Antibody Fv design against ribosomal protein bL12

The target was large ribosomal subunit protein bL12 from Phytoplasma australiense.

Target sequence: MAKLTKELFISALKEMSLLEIKELLDGLKEEFGIDPNALAVASAGPSNAPEAEEKTEFTVVMKNFGKNRLPVIKVIREITGLGLLDADKFIKVPDQKVKENVSKALAEDIKAKLEQAGAVIELQ

Starting Fv, numbered sequentially along each chain: VH: EVQLLESGGGLVQPGGSLRLSCAASGFTFSTYAMSWVRQAPGKGLEWVSAIDSSGGSTYYADSVKGRFTISRDNSKNTLYLQMNSLRDEDTAVYYCAKNDEGGNPFYLGDWGQGTLVTVSS VL: DIQMTQSPSSLSASVGDRVTITCQASQDINDYLNWYQQRPGKAPKLLIFEASTLHTGVPSRFSGSGSGTDFTFTISSLQPEDIATYYCQQDLSLPYTFGQGTKLEIK

A model of the two together, with the target as the first chain:
């Protein structure tokens, strides 16, 4: 088997779907025992001691709704179930707590949706 | 098709009371915010009041705050406006209007034909 | 409250003319501006929302433009059925406020 060159590898990746790339990464993980996602995190290094104070719960705070009210209201209504006029009032409260004490993954998902809509978000 | 039919208007003395009704059909009433808008004879439009879909939150123009009460009965598909302590300046055609939850949820996409309230001594 | 000022208060034009009505907000309302048509003796009808988007079933001769504080409503070729009063309305914040109206008549 000839060695895979950088250029050949990149060329093949350009023709692959996202599903095919995921399957390739999973295969690399199984074959070599290396998690590509862990390499992105590995700059923090395996700790000699556990990170004793890693935060496990987050509060999503909307500092303000930004320029565009309507996209932010749509996201807030999806997240909270509020009616139209209640959502409008909700987004006008500075430093509004959108969700409290949620996982990092959920907090980041909510933050991404609200920032895509134009809101200014802080995780606390 | 959306239909909104106002009723309950009429002639009333200053200080009196009226209750307006708006019968709704052709849409799922319980999922939409609703508004009342009025138009004095020969004048422009003035937003009066709004209510959220559940009826839990209500909003009023300063000119009617404390005197008017908006409510809804989602089981009867009906919007109400209780008007107390009526004044000459409340004389107007009162329109029931539906907020849209589609693209822009704050515009008034469907309107009734209105009911006339005349406040006169 | 956000004040909405329309110009002109009334106008008269011939069938086929291009008609322009302006609306000015007292503060930046982005594109949260709607246009309504009220024919004599009828309820208002929504024509345009979000400053420039035609409501379903509205003829393409109607158009809107602008953002911020200055908005324009245009009828590209006036028709006899366009006799009405036209209102702009901001929906950025309660109380939702209307312009004073522009009465359009046909010669």
């Amino acid at each position: 088997m000839a060695k895979l060159t950088k250029e050949l590898f990149i060329s093949a990746l350009k023709e692959m779907s996202l599903l095919e790339i995921k399957e390739l990464l999973d295969g690399l993980k199984e074959e070599f025992g290396i998690d590509p996602n862990a390499l992105a995190v590995a700059s923090a290094g395996p700790s000699n001691a556990p990170e004793a104070e890693e935060k496990t719960e987050f509060t999503v705070v909307m500092k303000n709704f930004g320029k565009n009210r309507l996209p932010v209201i749509k996201v807030i209504r999806e997240i909270t179930g509020l009616g139209l006029l209640d959502a409008d009032k909700f987004i006008k409260v500075p430093d509004q707590k959108v969700k409290e004490n949620v996982s990092k993954a959920l907090a980041e998902d909510i933050k991404a949706k609200l920032e895509q809509a134009g809101a200014v978000i802080e995780l606390q | 098709e959306v239909q909104l039919l106002e009723s309950g208007g009429g002639l009333v003395q200053p200080g009196g009371s009226l209750r307006l009704s708006c019968a709704a059909s052709g849409f799922t009433f319980s999922t939409y915010a609703m508004s009342w808008v009025r138009q004095a004879p020969g004048k422009g439009l003035e937003w009066v009041s709004a209510i959220d879909s559940s009826g839990g939150s209500t909003y009023y123009a300063d000119s009617v705050k404390g005197r008017f009460t908006i409510s809804r009965d989602n089981s009867k598909n009906t919007l109400y406006l209780q008007m107390n302590s009526l004044r000459d300046e409340d004389t107007a055609v009162y329109y029931c209007a539906k907020n849209d939850e589609g693209g822009n949820p704050f515009y008034l996409g469907d309107w009734g034909q209105g009911t006339l309230v005349t406040v006169s001594s | 409250d956000i004040q909405m000022t329309q110009s002109p208060s009334s106008l008269s034009a011939s069938v086929g003319d291009r008609v322009t009505i302006t609306c000015q907000a007292s503060q930046d309302i982005n594109d949260y501006l709607n246009w309504y048509q009220q024919r004599p003796g009828k309820a208002p009808k929504l024509l345009i929302f979000e400053a420039s988007t035609l409501h379903t079933g509205v003829p393409s001769r109607f158009s809107g433009s602008g953002s911020g504080t200055d908005f324009t409503f245009t009828i590209s070729s006036l028709q006899p059925e366009d006799i009405a009063t036209y209102y702009c309305q901001q929906d950025l914040s309660l109380p939702y406020t209307f312009g004073q109206g522009t009465k359009l008549e046909i010669k």

All structures and binding changes described here were predicted by a computer model, and none was measured.

The first variant changed heavy-chain asparagine 104 to leucine and light-chain leucine 92 to isoleucine. Neither original residue had assignable contacts, because the starting Fv could not be placed reliably on the target. The pair was predicted to be deleterious, and the starting Fv remained the working design. The variant's placement was also uncertain, leaving the loss unexplained.

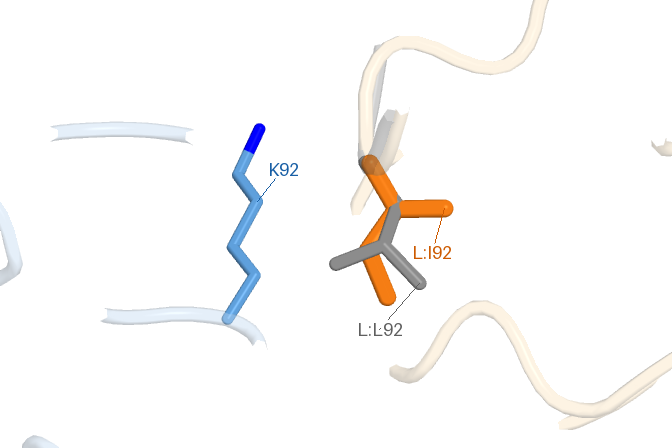
Light-chain leucine 92 to isoleucine near target Lys92, with the old side chain gray, the new one orange and the target residue blue. The close-ups each come from a single predicted structure, whose polar contacts are dashed; a bond that most other predictions lack is treated as absent in the text.

The next variant changed heavy-chain serine 54 to arginine and glycine 55 to arginine, both in CDR-H2 and both without defined contacts beforehand. It was predicted to bind far more tightly and became the working design. The Fv now took up a credible position, with heavy-chain Arg54 against target Gly83 and heavy-chain Arg55 grazing target Leu82 and Asp86. The long side chains may have helped CDR-H2 reach this stretch, though the variant did not separate their contributions.

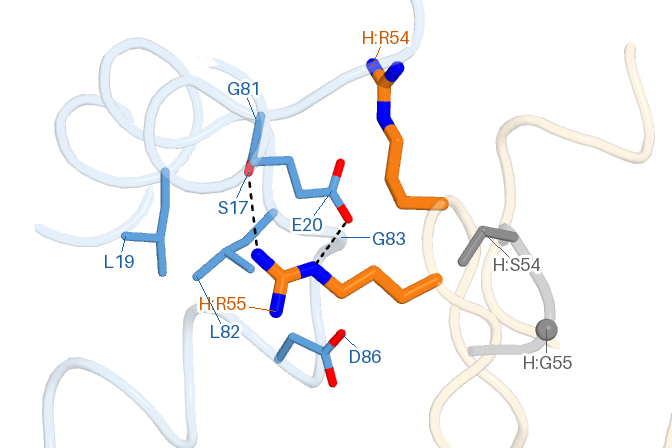
Heavy-chain serine 54 to arginine and glycine 55 to arginine, with target residues including Gly81, Leu82, Gly83 and Asp86.

Heavy-chain serine 57 to phenylalanine was then paired with light-chain glutamate 50 to lysine. The serine had hydrogen-bonded to target Asp86, while the glutamate had only brushed target Leu70. The result was a large predicted loss, and both changes were dropped. No reliable binding position remained. Losing the bond to Asp86 may have contributed, but either change could have been responsible.

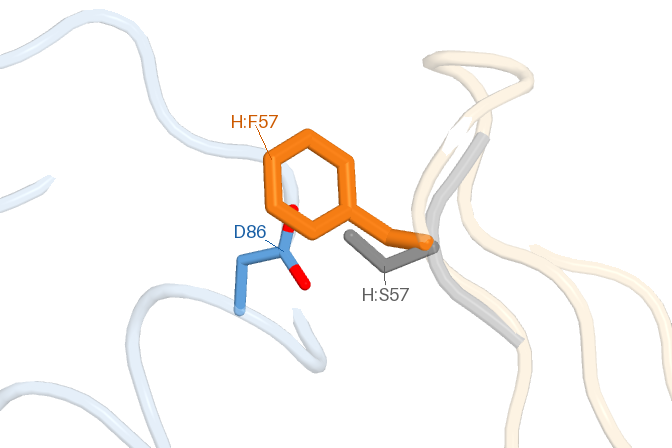
Heavy-chain serine 57 to phenylalanine, beside target Asp86.

In CDR-L3, light-chain aspartate 91 was changed to phenylalanine. The aspartate had made a salt bridge and a backbone hydrogen bond with target Arg69. The change was predicted to be neutral and was not kept. The backbone bond survived and CDR-H2 gained contacts with target Gly81 and Leu84, so the lost salt bridge was apparently either dispensable or compensated.

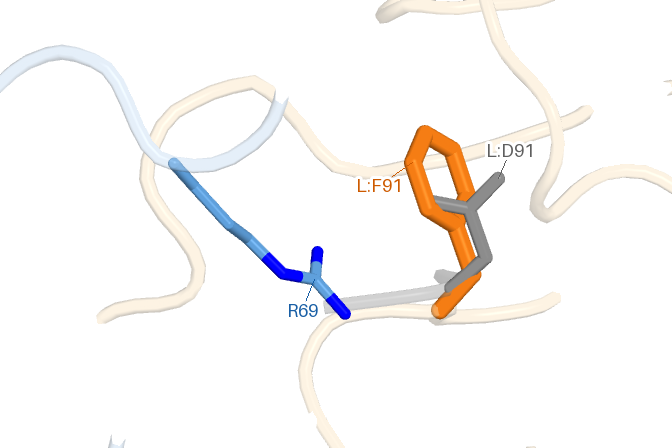
Light-chain aspartate 91 to phenylalanine, beside target Arg69.

Heavy-chain phenylalanine 106 to valine altered a CDR-H3 residue that lay against target Arg69, Leu70, Ile73, Leu84 and Asp88. This variant was a poorer predicted binder and was set aside. Valine reached only Leu84 and Asp88. Its short, branched side chain probably covered too little of this partly hydrophobic patch, despite contacts gained elsewhere.

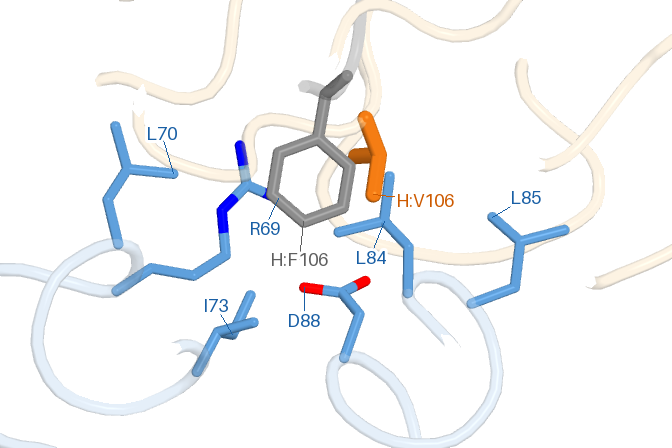
Heavy-chain phenylalanine 106 to valine, among target Arg69, Leu70, Ile73, Leu84, Leu85 and Asp88.

Heavy-chain serine 53, in light contact with target Gly83, was next changed to aspartate. A large predicted gain made this the working design. Heavy-chain Asp53 formed a salt bridge with Arg77 on a target helix, rested against target Leu84 and hydrogen-bonded to its backbone. Heavy-chain Arg54 and Arg55 gained bonds to the target backbone at Leu82 and Thr80, while heavy-chain Glu101 lost its own salt bridge to Arg77. A carboxylate at position 53 probably helped by engaging a positive charge and the backbone at once.

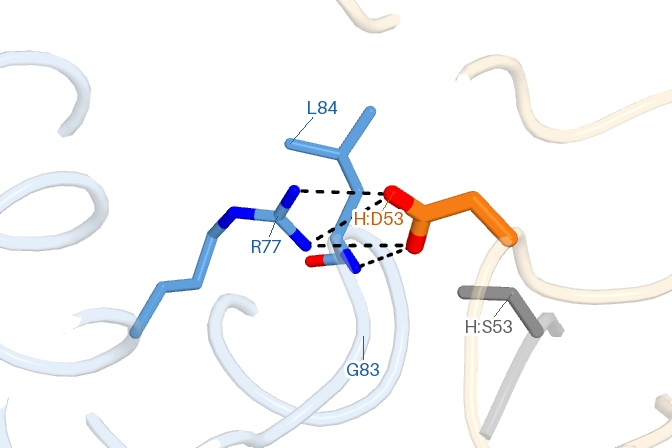
Heavy-chain serine 53 to aspartate, with target Arg77, Gly83 and Leu84.

The neighboring heavy-chain aspartate 52 was changed to phenylalanine. It had nestled against target Gly83, Leu84 and Leu85 and hydrogen-bonded to the backbone from Leu84 through Asp86, despite the nearby negative charge of Asp86. The variant was predicted to bind far more weakly and was discarded. It could not be positioned with confidence, plausibly because a bulky ring could neither fit this site nor replace those bonds.

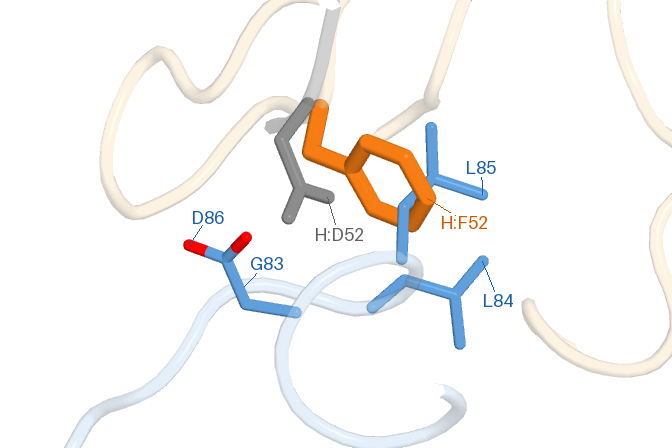
Heavy-chain aspartate 52 to phenylalanine, with target Gly83, Leu84, Leu85 and Asp86.

Heavy-chain proline 105 to leucine replaced a CDR-H3 residue touching target Leu70 and Leu84. Predicted binding was essentially unchanged, and the working design stayed as it was. Leucine met the same residues, suggesting an even exchange of one nonpolar contact surface for another.

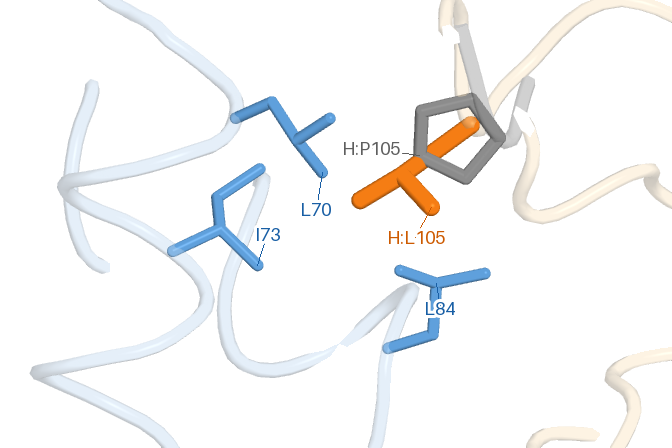
Heavy-chain proline 105 to leucine, near target Leu70, Ile73 and Leu84.

In the same loop, heavy-chain glycine 102, which had no consistent contact with the target, was changed to leucine. This was predicted to be neutral and was not adopted. The leucine found no lasting partner either, so its added hydrophobic surface presumably went unused.

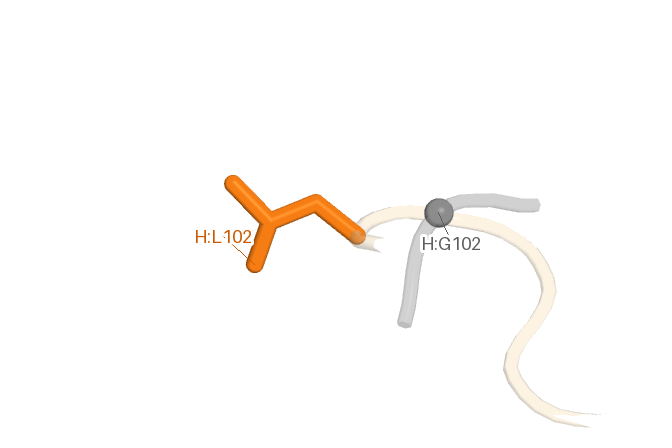
Heavy-chain glycine 102 to leucine, with no target residue close enough to show.

Heavy-chain arginine 54 to serine restored a starting residue. The arginine had lain against target Leu82 and Gly83 and hydrogen-bonded to the backbone of target Arg77 and Leu82. The reversal was expected to reduce affinity, so arginine stayed. Serine made no persistent contact, and heavy-chain Arg55 lost its bond to target Thr80. The reach and hydrogen bonding of Arg54 thus seemed to outweigh any repulsion from target Arg77.

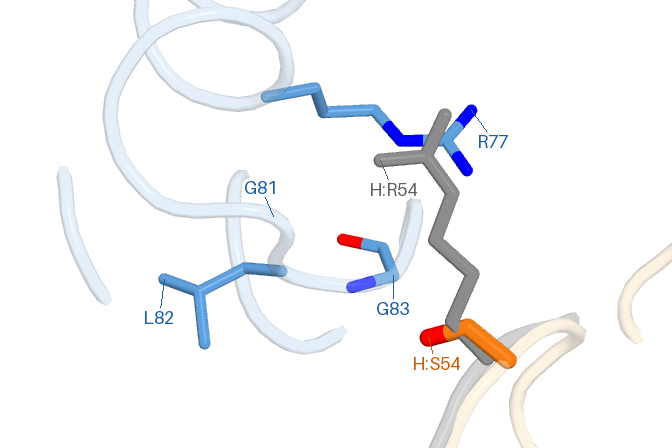
Heavy-chain arginine 54 to serine, with target Arg77, Gly81, Leu82 and Gly83.

Another variant changed heavy-chain proline 105, still against target Leu70 and Leu84, to serine. It was a better predicted binder and became the working design. Serine only skimmed target Arg69 and Leu70, but heavy-chain Glu101 now met Leu70, and heavy-chain Asn104 gained contact with target Asn68 and a hydrogen bond to the backbone of target Lys67. Since leucine had brought no gain, removing proline alone seemed insufficient. A small polar residue may have let its neighbors settle closer to the target.

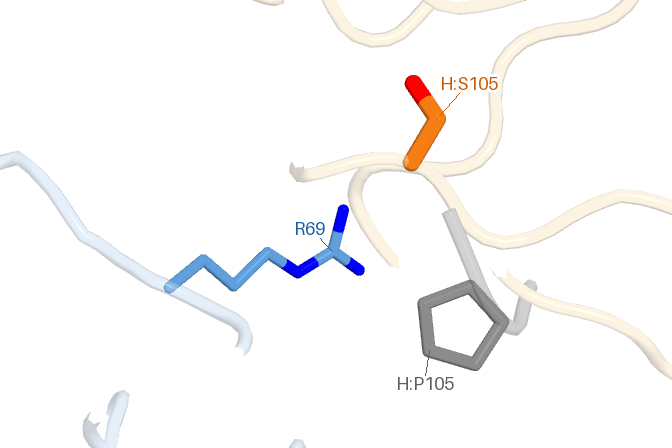
Heavy-chain proline 105 to serine, near target Arg69.

Heavy-chain aspartate 52 to glutamate lengthened the side chain that bonded to the target backbone from Leu84 through Asp86, without altering its charge. The change was predicted to be strongly deleterious and was rejected. Glutamate kept those bonds, but heavy-chain Asp53, Arg54 and Arg55 lost theirs to the backbone of target Leu84, Arg77 and Gly81, respectively. The extra methylene probably pushed the rest of CDR-H2 out of register.

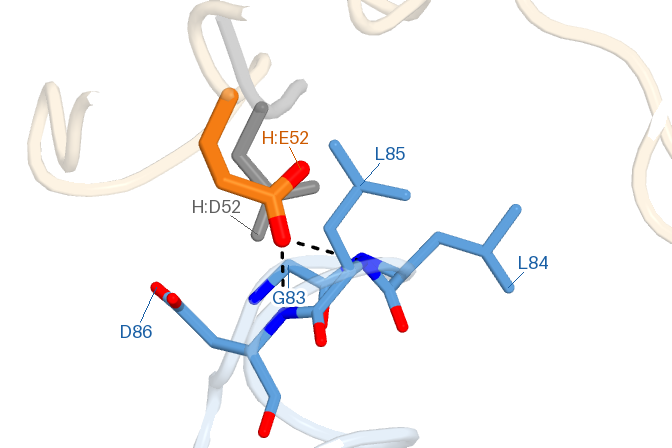
Heavy-chain aspartate 52 to glutamate, with target Gly83, Leu84, Leu85 and Asp86.

Heavy-chain phenylalanine 106 to tyrosine was combined with light-chain tyrosine 32 to phenylalanine. The former residue had contacted target Arg69, Leu70, Ile73 and Asp88, and the latter Arg69. The variant was predicted to bind more weakly, and neither change was retained. Both rings kept their contacts, and the new tyrosine added a hydrogen bond to the backbone of target Leu84. Elsewhere, heavy-chain Asn104 gained a bond to target Asn68 and heavy-chain Arg54 lost its bond to target Arg77. These mixed shifts did not clearly explain the loss or assign it to either change.

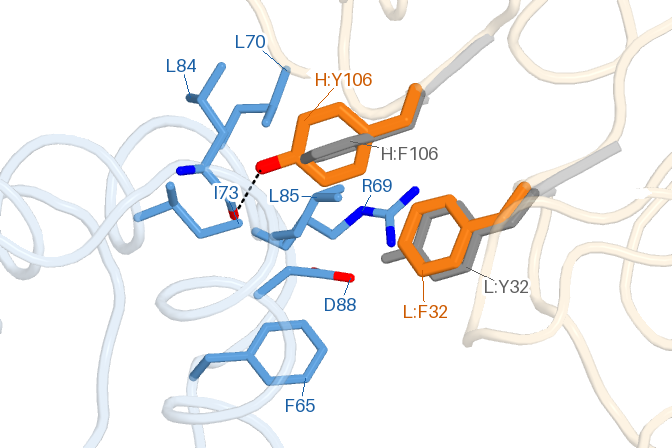
Heavy-chain phenylalanine 106 to tyrosine and light-chain tyrosine 32 to phenylalanine, with target residues including Arg69, Leu70, Ile73, Leu84 and Asp88.

In CDR-H1, heavy-chain alanine 33, which rested on target Leu85, was changed to methionine. The outcome was a predicted loss, and alanine was kept. Methionine touched target Leu84 as well as Leu85, while heavy-chain Asn104 exchanged its bond to the backbone of target Lys67 for one to Asn68. The extra bulk may have disturbed CDR-H3.

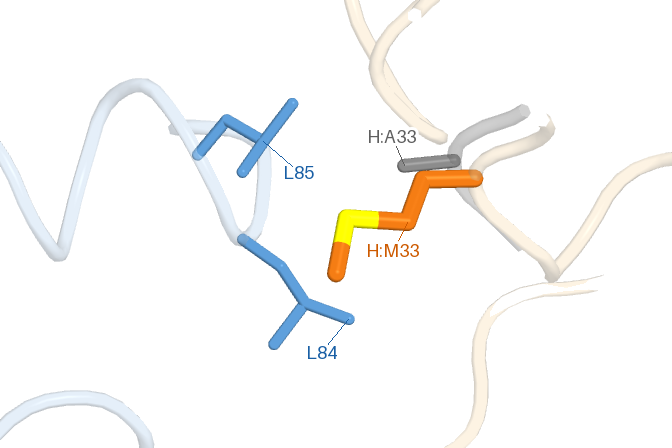
Heavy-chain alanine 33 to methionine, beside target Leu84 and Leu85.

Heavy-chain alanine 33 to leucine altered the same contact with target Leu85. It too was expected to reduce affinity and was not carried forward. Leucine touched only Leu85, and heavy-chain Asn104 switched partners as before. Together, these variants suggested little room for a large side chain here.

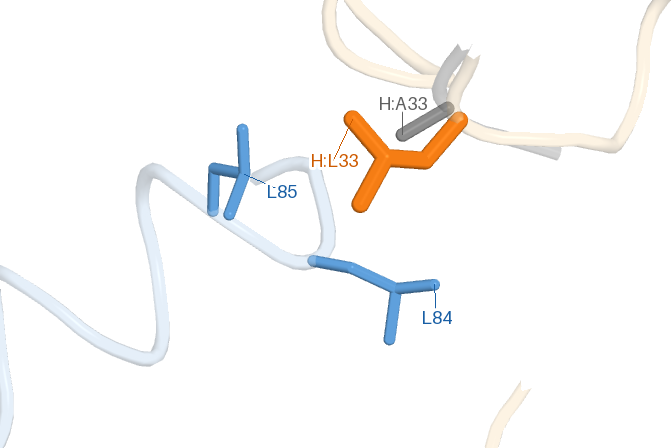
Heavy-chain alanine 33 to leucine, beside target Leu84 and Leu85.

Heavy-chain phenylalanine 106 to leucine removed the ring lying against target Arg69, Leu70, Ile73 and Asp88. Predicted affinity was about the same, and phenylalanine stayed. Leucine traded Ile73 for target Leu84 but kept the rest, including the Arg69 and Leu70 contacts that valine had lost. Hydrophobic reach therefore seemed to matter more than aromaticity.

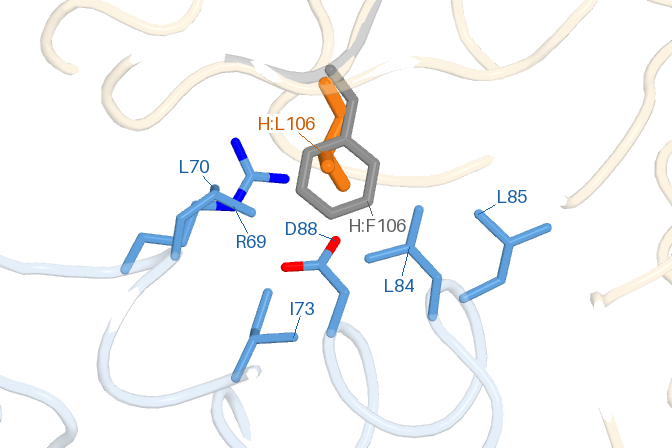
Heavy-chain phenylalanine 106 to leucine, among target Arg69, Leu70, Ile73, Leu84, Leu85 and Asp88.

The best design overall carried heavy-chain serine 53 to aspartate, serine 54 to arginine, glycine 55 to arginine and proline 105 to serine. It had a confidently modelled interface and was predicted to bind far more tightly than the starting Fv.

Final sequence: VH: EVQLLESGGGLVQPGGSLRLSCAASGFTFSTYAMSWVRQAPGKGLEWVSAIDDRRGSTYYADSVKGRFTISRDNSKNTLYLQMNSLRDEDTAVYYCAKNDEGGNSFYLGDWGQGTLVTVSS VL: DIQMTQSPSSLSASVGDRVTITCQASQDINDYLNWYQQRPGKAPKLLIFEASTLHTGVPSRFSGSGSGTDFTFTISSLQPEDIATYYCQQDLSLPYTFGQGTKLEIK

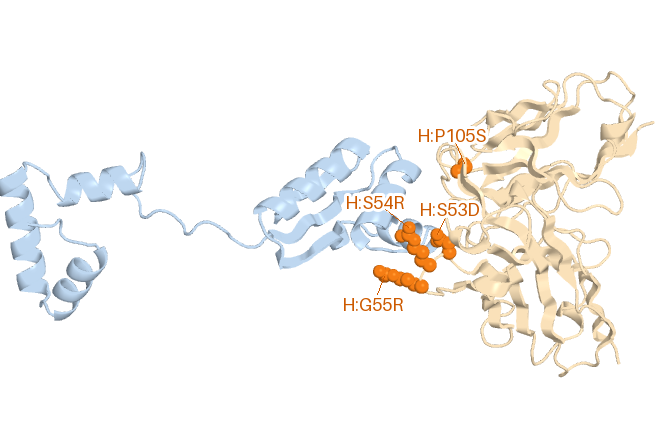
The whole final complex, with the target pale blue, the Fv pale orange and side chains that differ from the start as orange spheres.

Against this target, the predictions favored a CDR-H2 that hydrogen-bonded closely to the backbone between target Arg77 and Asp86. In the heavy chain, that meant a short carboxylate at Asp52, another at Asp53 to pair with target Arg77, and a long hydrogen-bond donor at Arg54. Heavy-chain Arg55 and Ser57 also bonded to this region, though neither was changed alone. Around target Arg69, Leu70 and Leu85, the predictions favored phenylalanine or leucine at heavy-chain position 106, a small polar serine at 105 beside the hydrogen-bonding Asn104, and a compact alanine at 33. Light-chain Tyr32, Asp91 and Leu92 also met target Arg69, although the salt bridge there was replaceable.

The predictions argued most strongly against lengthening or enlarging heavy-chain Asp52 and against combining heavy-chain Phe57 with light-chain Lys50. They also disfavored added bulk at heavy-chain position 33, serine at 54, valine at 106, and the pairing of heavy-chain Tyr106 with light-chain Phe32.